Researcher: The target is a chorismate mutase from Chloroflexota, possibly one domain of it: MNQFRGIRGATTSDGNSQSEIEEATSELLQACISKNDVETEDIAAAIFTVSQDITAYNPATVARKRLNWNFVPLLDVYQAPISSDLKYCIRVLLLVNSNKSQEELSKNFQYLKNAKHLREN

The starting binder is a nanobody, numbered sequentially along its chain: QVQLVESGGGLVQPGGSLRLSCAASGFKFRAMQMNWYRQVPGQGLEWVTSIDLIFETKYADSVKGRFTVSRDNPKSTVSLQMNSLKPEDTGVYYCMANKFYEKDDEHWGQGTQVTVSS

A model of the two together, with the target as the first chain:
């Protein structure tokens, strides 16, 4: 039985160019859906946050254009600035229908590149 | 049960072409990156090409422009079109499926022999 679940992920971009943001976002989203066996039609929404140093391109546009998430509601939000100083950080919250438990999914949240330490905290 | 079964190998003369196919079952094919590797005589296992969940492809330098990978998600197959074959392409070609990004859920086929010889 499918139920409402959350999947988190985070990564960093190599810089603030469109191509760097596209590559980082595509990689993050593919990891999230691959590791958790998510089909696009089961994604109810995706919410992205970016650190303030990401201004050149929206992760939601990457999801729409590169991954063809044309009917998934997408929202881009600035991440509240904190003293962590993690540069070029992109985070995602996927709201999905899944037959996996929330606990099982939490073991497969995707923390890539310099965002790996966020999983430990 | 997870299975990957390669086919299409054979003997071909230099400059010839072959099309390899890999049929997958027992897992969510759409959720996997698909890869081709080869075992060349006298050398280790060598990555050849990959195709990801959104059909973006990468190729080893030795095969760029000659090989084309594709996937058919409804049929759960990945294919490798090999053109302008050279003797150094001789080897056993393996299909491999893994979860995207990390290689922690690798599934391998049994391989199909490709021989390029006059």

How does it sit?

Modeller: Every structure and outcome here is a prediction, with no binding measurements behind it. The nanobody lies against the target's helical stretch from Ser26 to Lys35, the following loop and nearby Arg66 and Leu67. CDR1 reaches target Ser34 and Asp37. CDR2 covers target Gln30, Ile33, Ser34 and Leu67, with binder Glu56 pairing with Arg66. CDR3 rests along the helix, where its Glu102 and Asp104 form salt bridges with target Lys35.

Researcher: The first trial is Y101P, in CDR3, where the tyrosine packs against target Glu27 and Leu112. What happens?

Modeller: The design is predicted to bind much more tightly. Proline gives up those contacts and rests on target Ala31, while binder Leu53 gains packing against Gln30. Proline restricts the backbone, so it may hold CDR3 in a shape that suits the helix. This becomes the parent sequence, the best so far, against which the next replacement is judged.

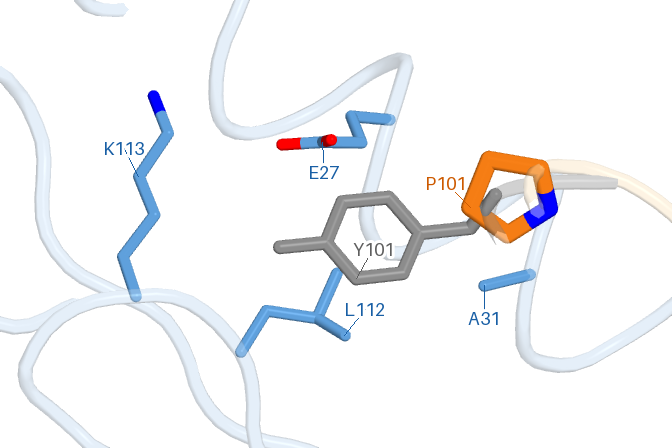
Y101P near target Glu27, Ala31 and Leu112, with the old side chain gray, the new one orange and target residues blue. Throughout, dashed lines are the polar contacts of just the one model drawn; the text counts only contacts that most of the models share.

Researcher: What about E102W, replacing the glutamate that pairs with target Lys35?

Modeller: That is a large predicted loss. Tryptophan only grazes Lys35, so a salt bridge has probably been traded for bulk that finds little to rest against.

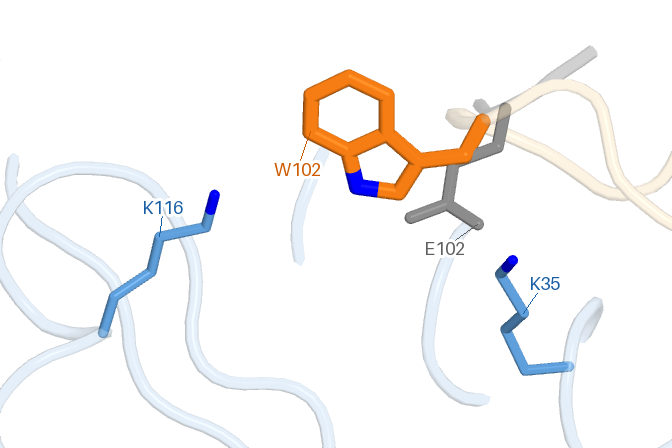
E102W with target Lys35 and Lys116.

Researcher: In CDR1, Met32 hardly reaches target Ser34. How does M32R fare?

Modeller: The modelled interface improves. Arginine forms a salt bridge with target Asp37, while binder Lys99 loses its own bridge to that residue. The long, positively charged arginine may be the better placed partner. Arg32 joins the parent sequence.

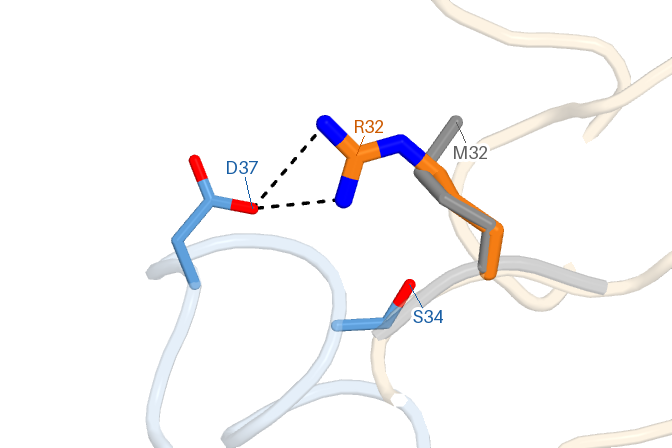
M32R with target Ser34 and Asp37.

Researcher: Leu53 in CDR2 packs against target Gln30, Ile33 and Ser34, and its backbone hydrogen-bonds to Gln30. What does L53Y do?

Modeller: It is computed to be strongly unfavorable. No reliable binding arrangement emerges, so there are no contacts to interpret. The aromatic ring may be hard to accommodate where leucine fits.

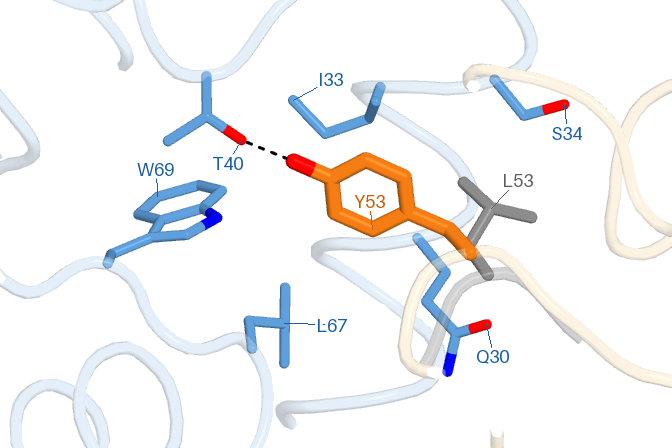
L53Y with target Gln30, Ile33, Ser34 and Leu67.

Researcher: And D52E/L53I? Besides that leucine, it changes Asp52, which hydrogen-bonds to target Gln30 and packs against it.

Modeller: The pair is predicted to bind more weakly. Glu52 keeps the hydrogen bond but loses the packing, and Ile53 keeps leucine's contacts except with Ser34. Binder Ile54 gains a backbone hydrogen bond to Gln30. The longer acid or the differently branched side chain may loosen the fit, but their effects cannot be separated.

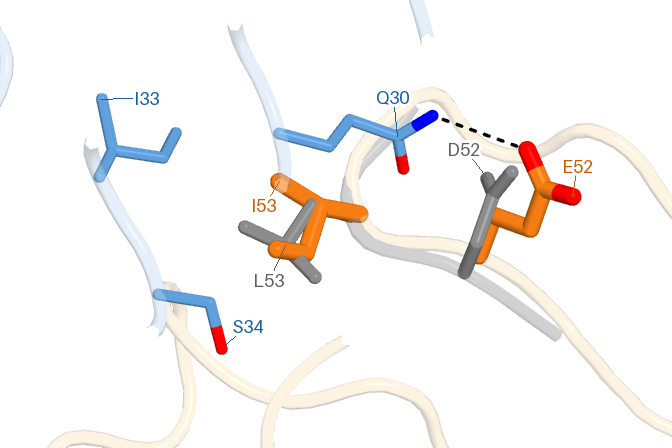
D52E/L53I with target Gln30, Ile33 and Ser34.

Researcher: R32I/I54P changes the arginine paired with target Asp37 and the CDR2 isoleucine lying against target Gln30, Arg66 and Leu67. What is the result?

Modeller: The modelled interface deteriorates sharply, and the binder's placement becomes uncertain. Isoleucine cannot form a salt bridge, and proline could distort CDR2. Either or both could be responsible.

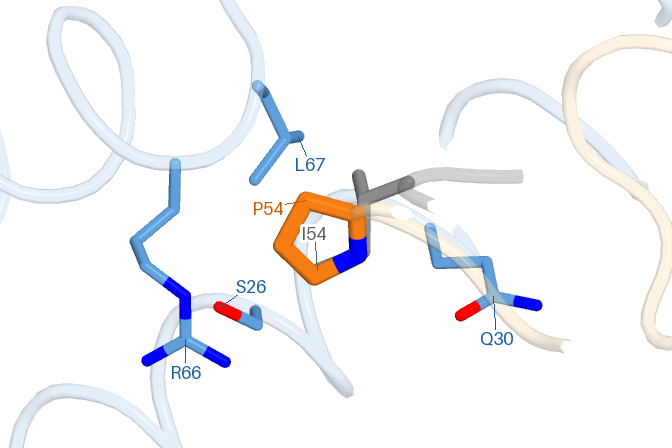
I54P, from R32I/I54P, with target Gln30, Arg66 and Leu67.

Researcher: Phe100 in CDR3 lies across target Glu27, Gln30 and Ala31, with a backbone hydrogen bond to Ser34. What about F100K?

Modeller: It is predicted to bind far worse. Lysine keeps the backbone bond and both packs against and hydrogen-bonds to Gln30, but leaves Glu27 and Ala31. Binder Asp52 loses packing on Gln30, and Lys99 loses packing on Lys35 while regaining its bridge to Asp37. A flexible, charged chain seems a poor substitute for a broad ring against the helix.

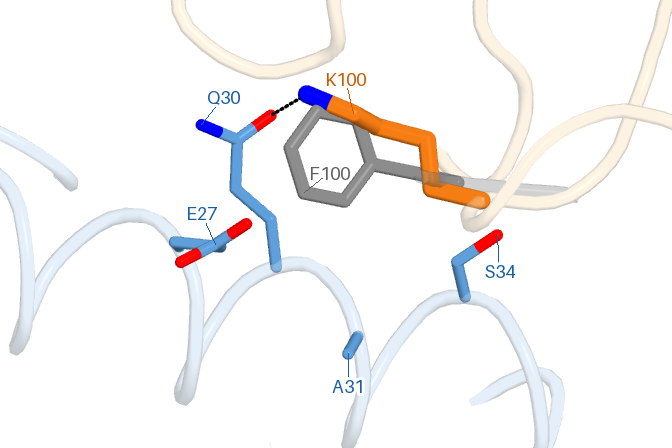
F100K with target Glu27, Gln30, Ala31 and Ser34.

Researcher: R32Y puts an aromatic residue in place of the arginine that pairs with target Asp37. How does that compare?

Modeller: A large loss is predicted. Tyrosine makes no lasting contact with the target. Binder Lys99 resumes its bridge to Asp37, as in the Met32 designs, which suggests that it does not make up for the arginine.

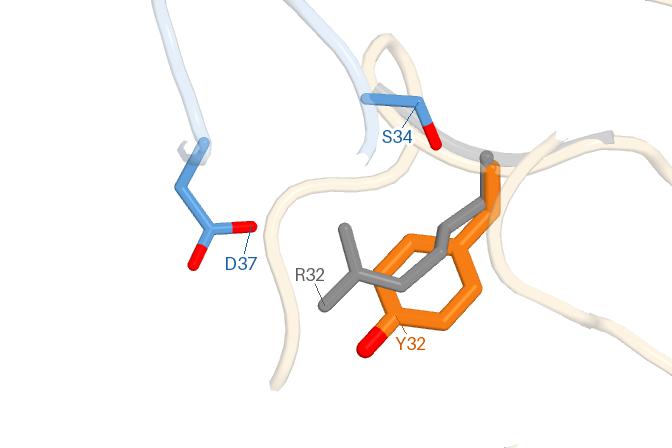
R32Y with target Ser34 and Asp37.

Researcher: What does F100P do, at the ring covering target Glu27, Gln30 and Ala31?

Modeller: This design is predicted to bind much more weakly, and it settles into no dependable position. Proline removes both the aromatic surface and the backbone NH, which may be needed for the bond to Ser34. What suits position 101 need not suit its neighbor.

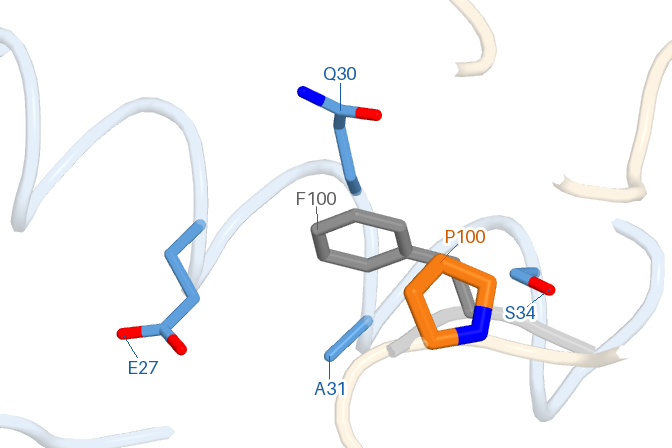
F100P with target Glu27, Gln30, Ala31 and Ser34.

Researcher: Next is A31V/E102D. The binder's Ala31, in CDR1, makes a backbone hydrogen bond to target Ser34, and Glu102 only brushes target Lys35 in the current parent sequence.

Modeller: Together they give a predicted gain. Val31 keeps the backbone bond and adds packing against target Glu39, while the shorter Asp102 forms a salt bridge with Lys35. Binder Lys99 picks up packing on Ser34 as Leu53 loses it. Either the added packing or the restored charge pair could explain the gain, and both replacements enter the parent sequence.

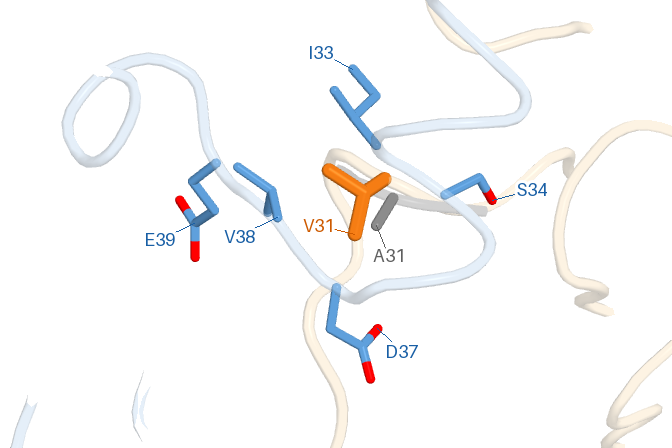
A31V, from A31V/E102D, with target Ser34, Asp37 and Glu39.

Researcher: So Val31 touches target Glu39 and bonds to Ser34 through its backbone. What happens with V31Y?

Modeller: The replacement is computed to be highly unfavorable. Yet tyrosine keeps those contacts, adds a hydrogen bond to Glu39 and packs against Ile33. Binder Leu53 regains Ser34, while Lys28 loses its packing on Glu39. The contacts do not readily explain the loss, though the large ring may crowd CDR1.

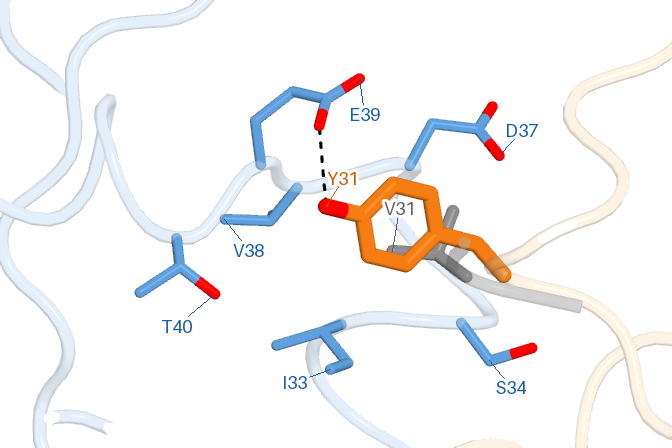
V31Y with target Ile33, Ser34 and Glu39.

Researcher: How about F100N, exchanging the ring on target Glu27, Gln30 and Ala31 for a small amide?

Modeller: The modelled interface deteriorates greatly. Asparagine hydrogen-bonds to Gln30 and keeps the backbone bond to Ser34, but the ring's packing disappears, as does binder Lys28's packing on Glu39. As with lysine, a polar contact apparently cannot repay the lost cover.

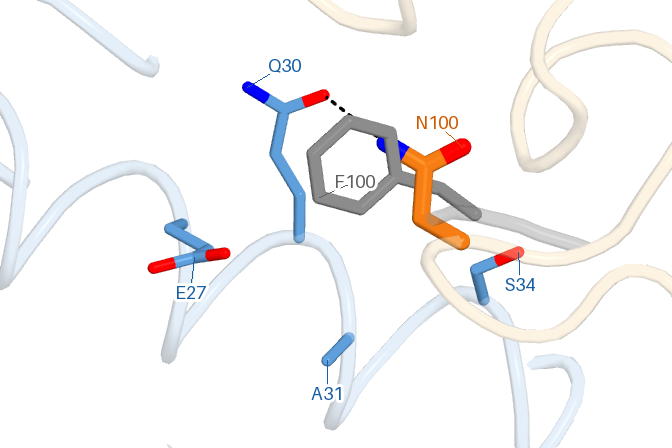
F100N with target Glu27, Gln30, Ala31 and Ser34.

Researcher: Pro101 now makes only glancing contact with target Ala31 and Lys35. What does P101V give?

Modeller: A large predicted loss, even though valine packs against target Ala31. Since tyrosine also touches the target and trails proline, the advantage probably lies in proline's control of the loop's shape.

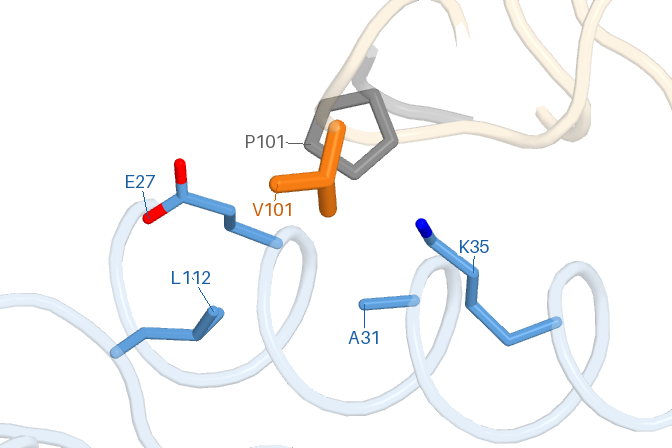
P101V with target Glu27, Ala31 and Lys35.

Researcher: Leu53 currently packs against target Gln30 and Ile33. What about L53S?

Modeller: Binding is predicted to be much weaker. Serine keeps the backbone bond to Gln30 and adds a side-chain hydrogen bond, but loses leucine's packing. Binder Val31 gains contact with Ile33 and Ser34, while Phe100 loses target Ala31. Serine is probably too small and polar to fill this spot.

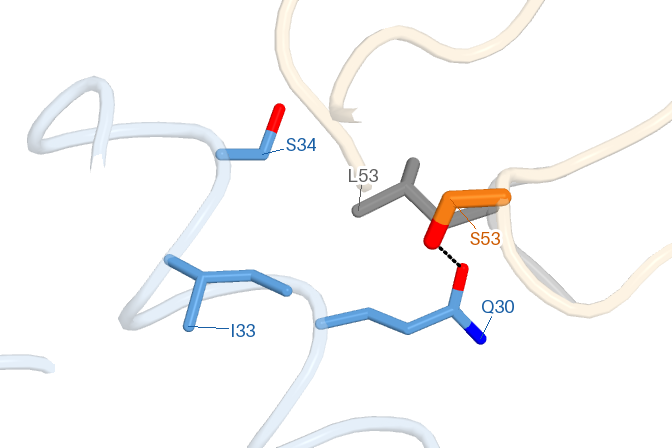
L53S with target Gln30, Ile33 and Ser34.

Researcher: D52E/L53Y changes both the aspartate bonded to target Gln30 and the leucine against Gln30 and Ile33. How does that combination fare?

Modeller: It is predicted to bind far worse. Tyrosine packs against target Gln30, Ile33 and Leu67 and hydrogen-bonds to Thr40 and Trp69, and binder Val31 gains packing on Ser34. However, the backbone bond from position 53 to Gln30 is gone, and Glu52 scarcely reaches that residue. Losing the hold on Gln30 may outweigh the new contacts. Tyrosine also fares badly alone, but the glutamate's share is unknown.

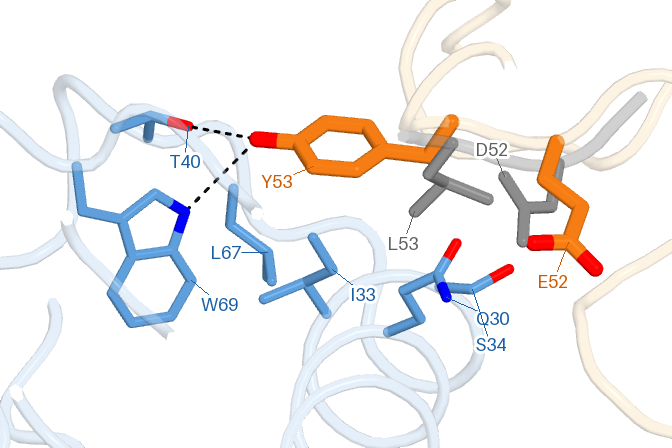
D52E/L53Y with target Gln30, Ile33, Thr40, Leu67 and Trp69.

Researcher: And F100Q, putting a longer amide where the ring meets target Glu27, Gln30 and Ala31?

Modeller: That is computed to be very unfavorable. Glutamine packs against and hydrogen-bonds to Gln30 and retains the backbone bond to Ser34. Like lysine and asparagine, it misses Glu27 and Ala31, again suggesting that the ring's breadth matters.

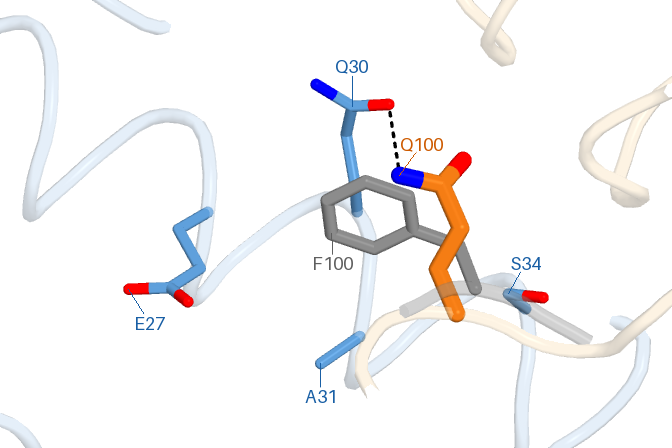
F100Q with target Glu27, Gln30, Ala31 and Ser34.

Researcher: Which design is best overall?

Modeller: The one carrying A31V/M32R/Y101P/E102D, which has a confidently modelled interface and is predicted to bind much more tightly than the start.

Its sequence is: QVQLVESGGGLVQPGGSLRLSCAASGFKFRVRQMNWYRQVPGQGLEWVTSIDLIFETKYADSVKGRFTVSRDNPKSTVSLQMNSLKPEDTGVYYCMANKFPDKDDEHWGQGTQVTVSS

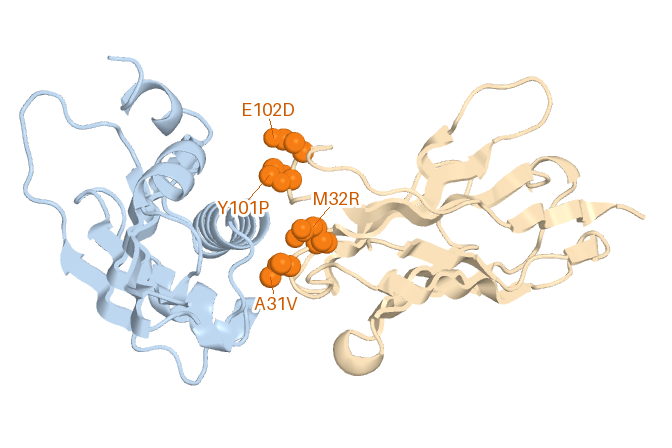
The final complex, with the target pale blue, the binder pale orange and side chains that differ from the start as orange spheres.

Researcher: What does this target want from a binder?

Modeller: The predictions favor close packing along the helix around target Gln30, with complementary charges beside it. Binder Phe100 supplies a broad nonpolar ring, and proline at 101 probably shapes its loop. In CDR2, the preferred arrangement has Asp52 bonded to Gln30, a medium-sized hydrophobic leucine at 53, and Ile54 reaching Leu67, although positions 52 and 54 are varied only in combinations.

Among the charges, they favor arginine at 32 for target Asp37 and an acid at 102 for target Lys35. Compact Val31 is favored together with Asp102. Binder Lys28, Glu56 and Asp104 keep their contacts with Asp37, Arg66 and Lys35, respectively, but are untested, as is Lys99, which ends up near the like charge of target Lys100.

The predictions disfavor tyrosine at 31, 32 or 53, tryptophan at 102, proline at 100, and giving up proline at 101. They also consistently disfavor trading the packing of Leu53 or Phe100 for a polar side chain, even one that makes a new hydrogen bond.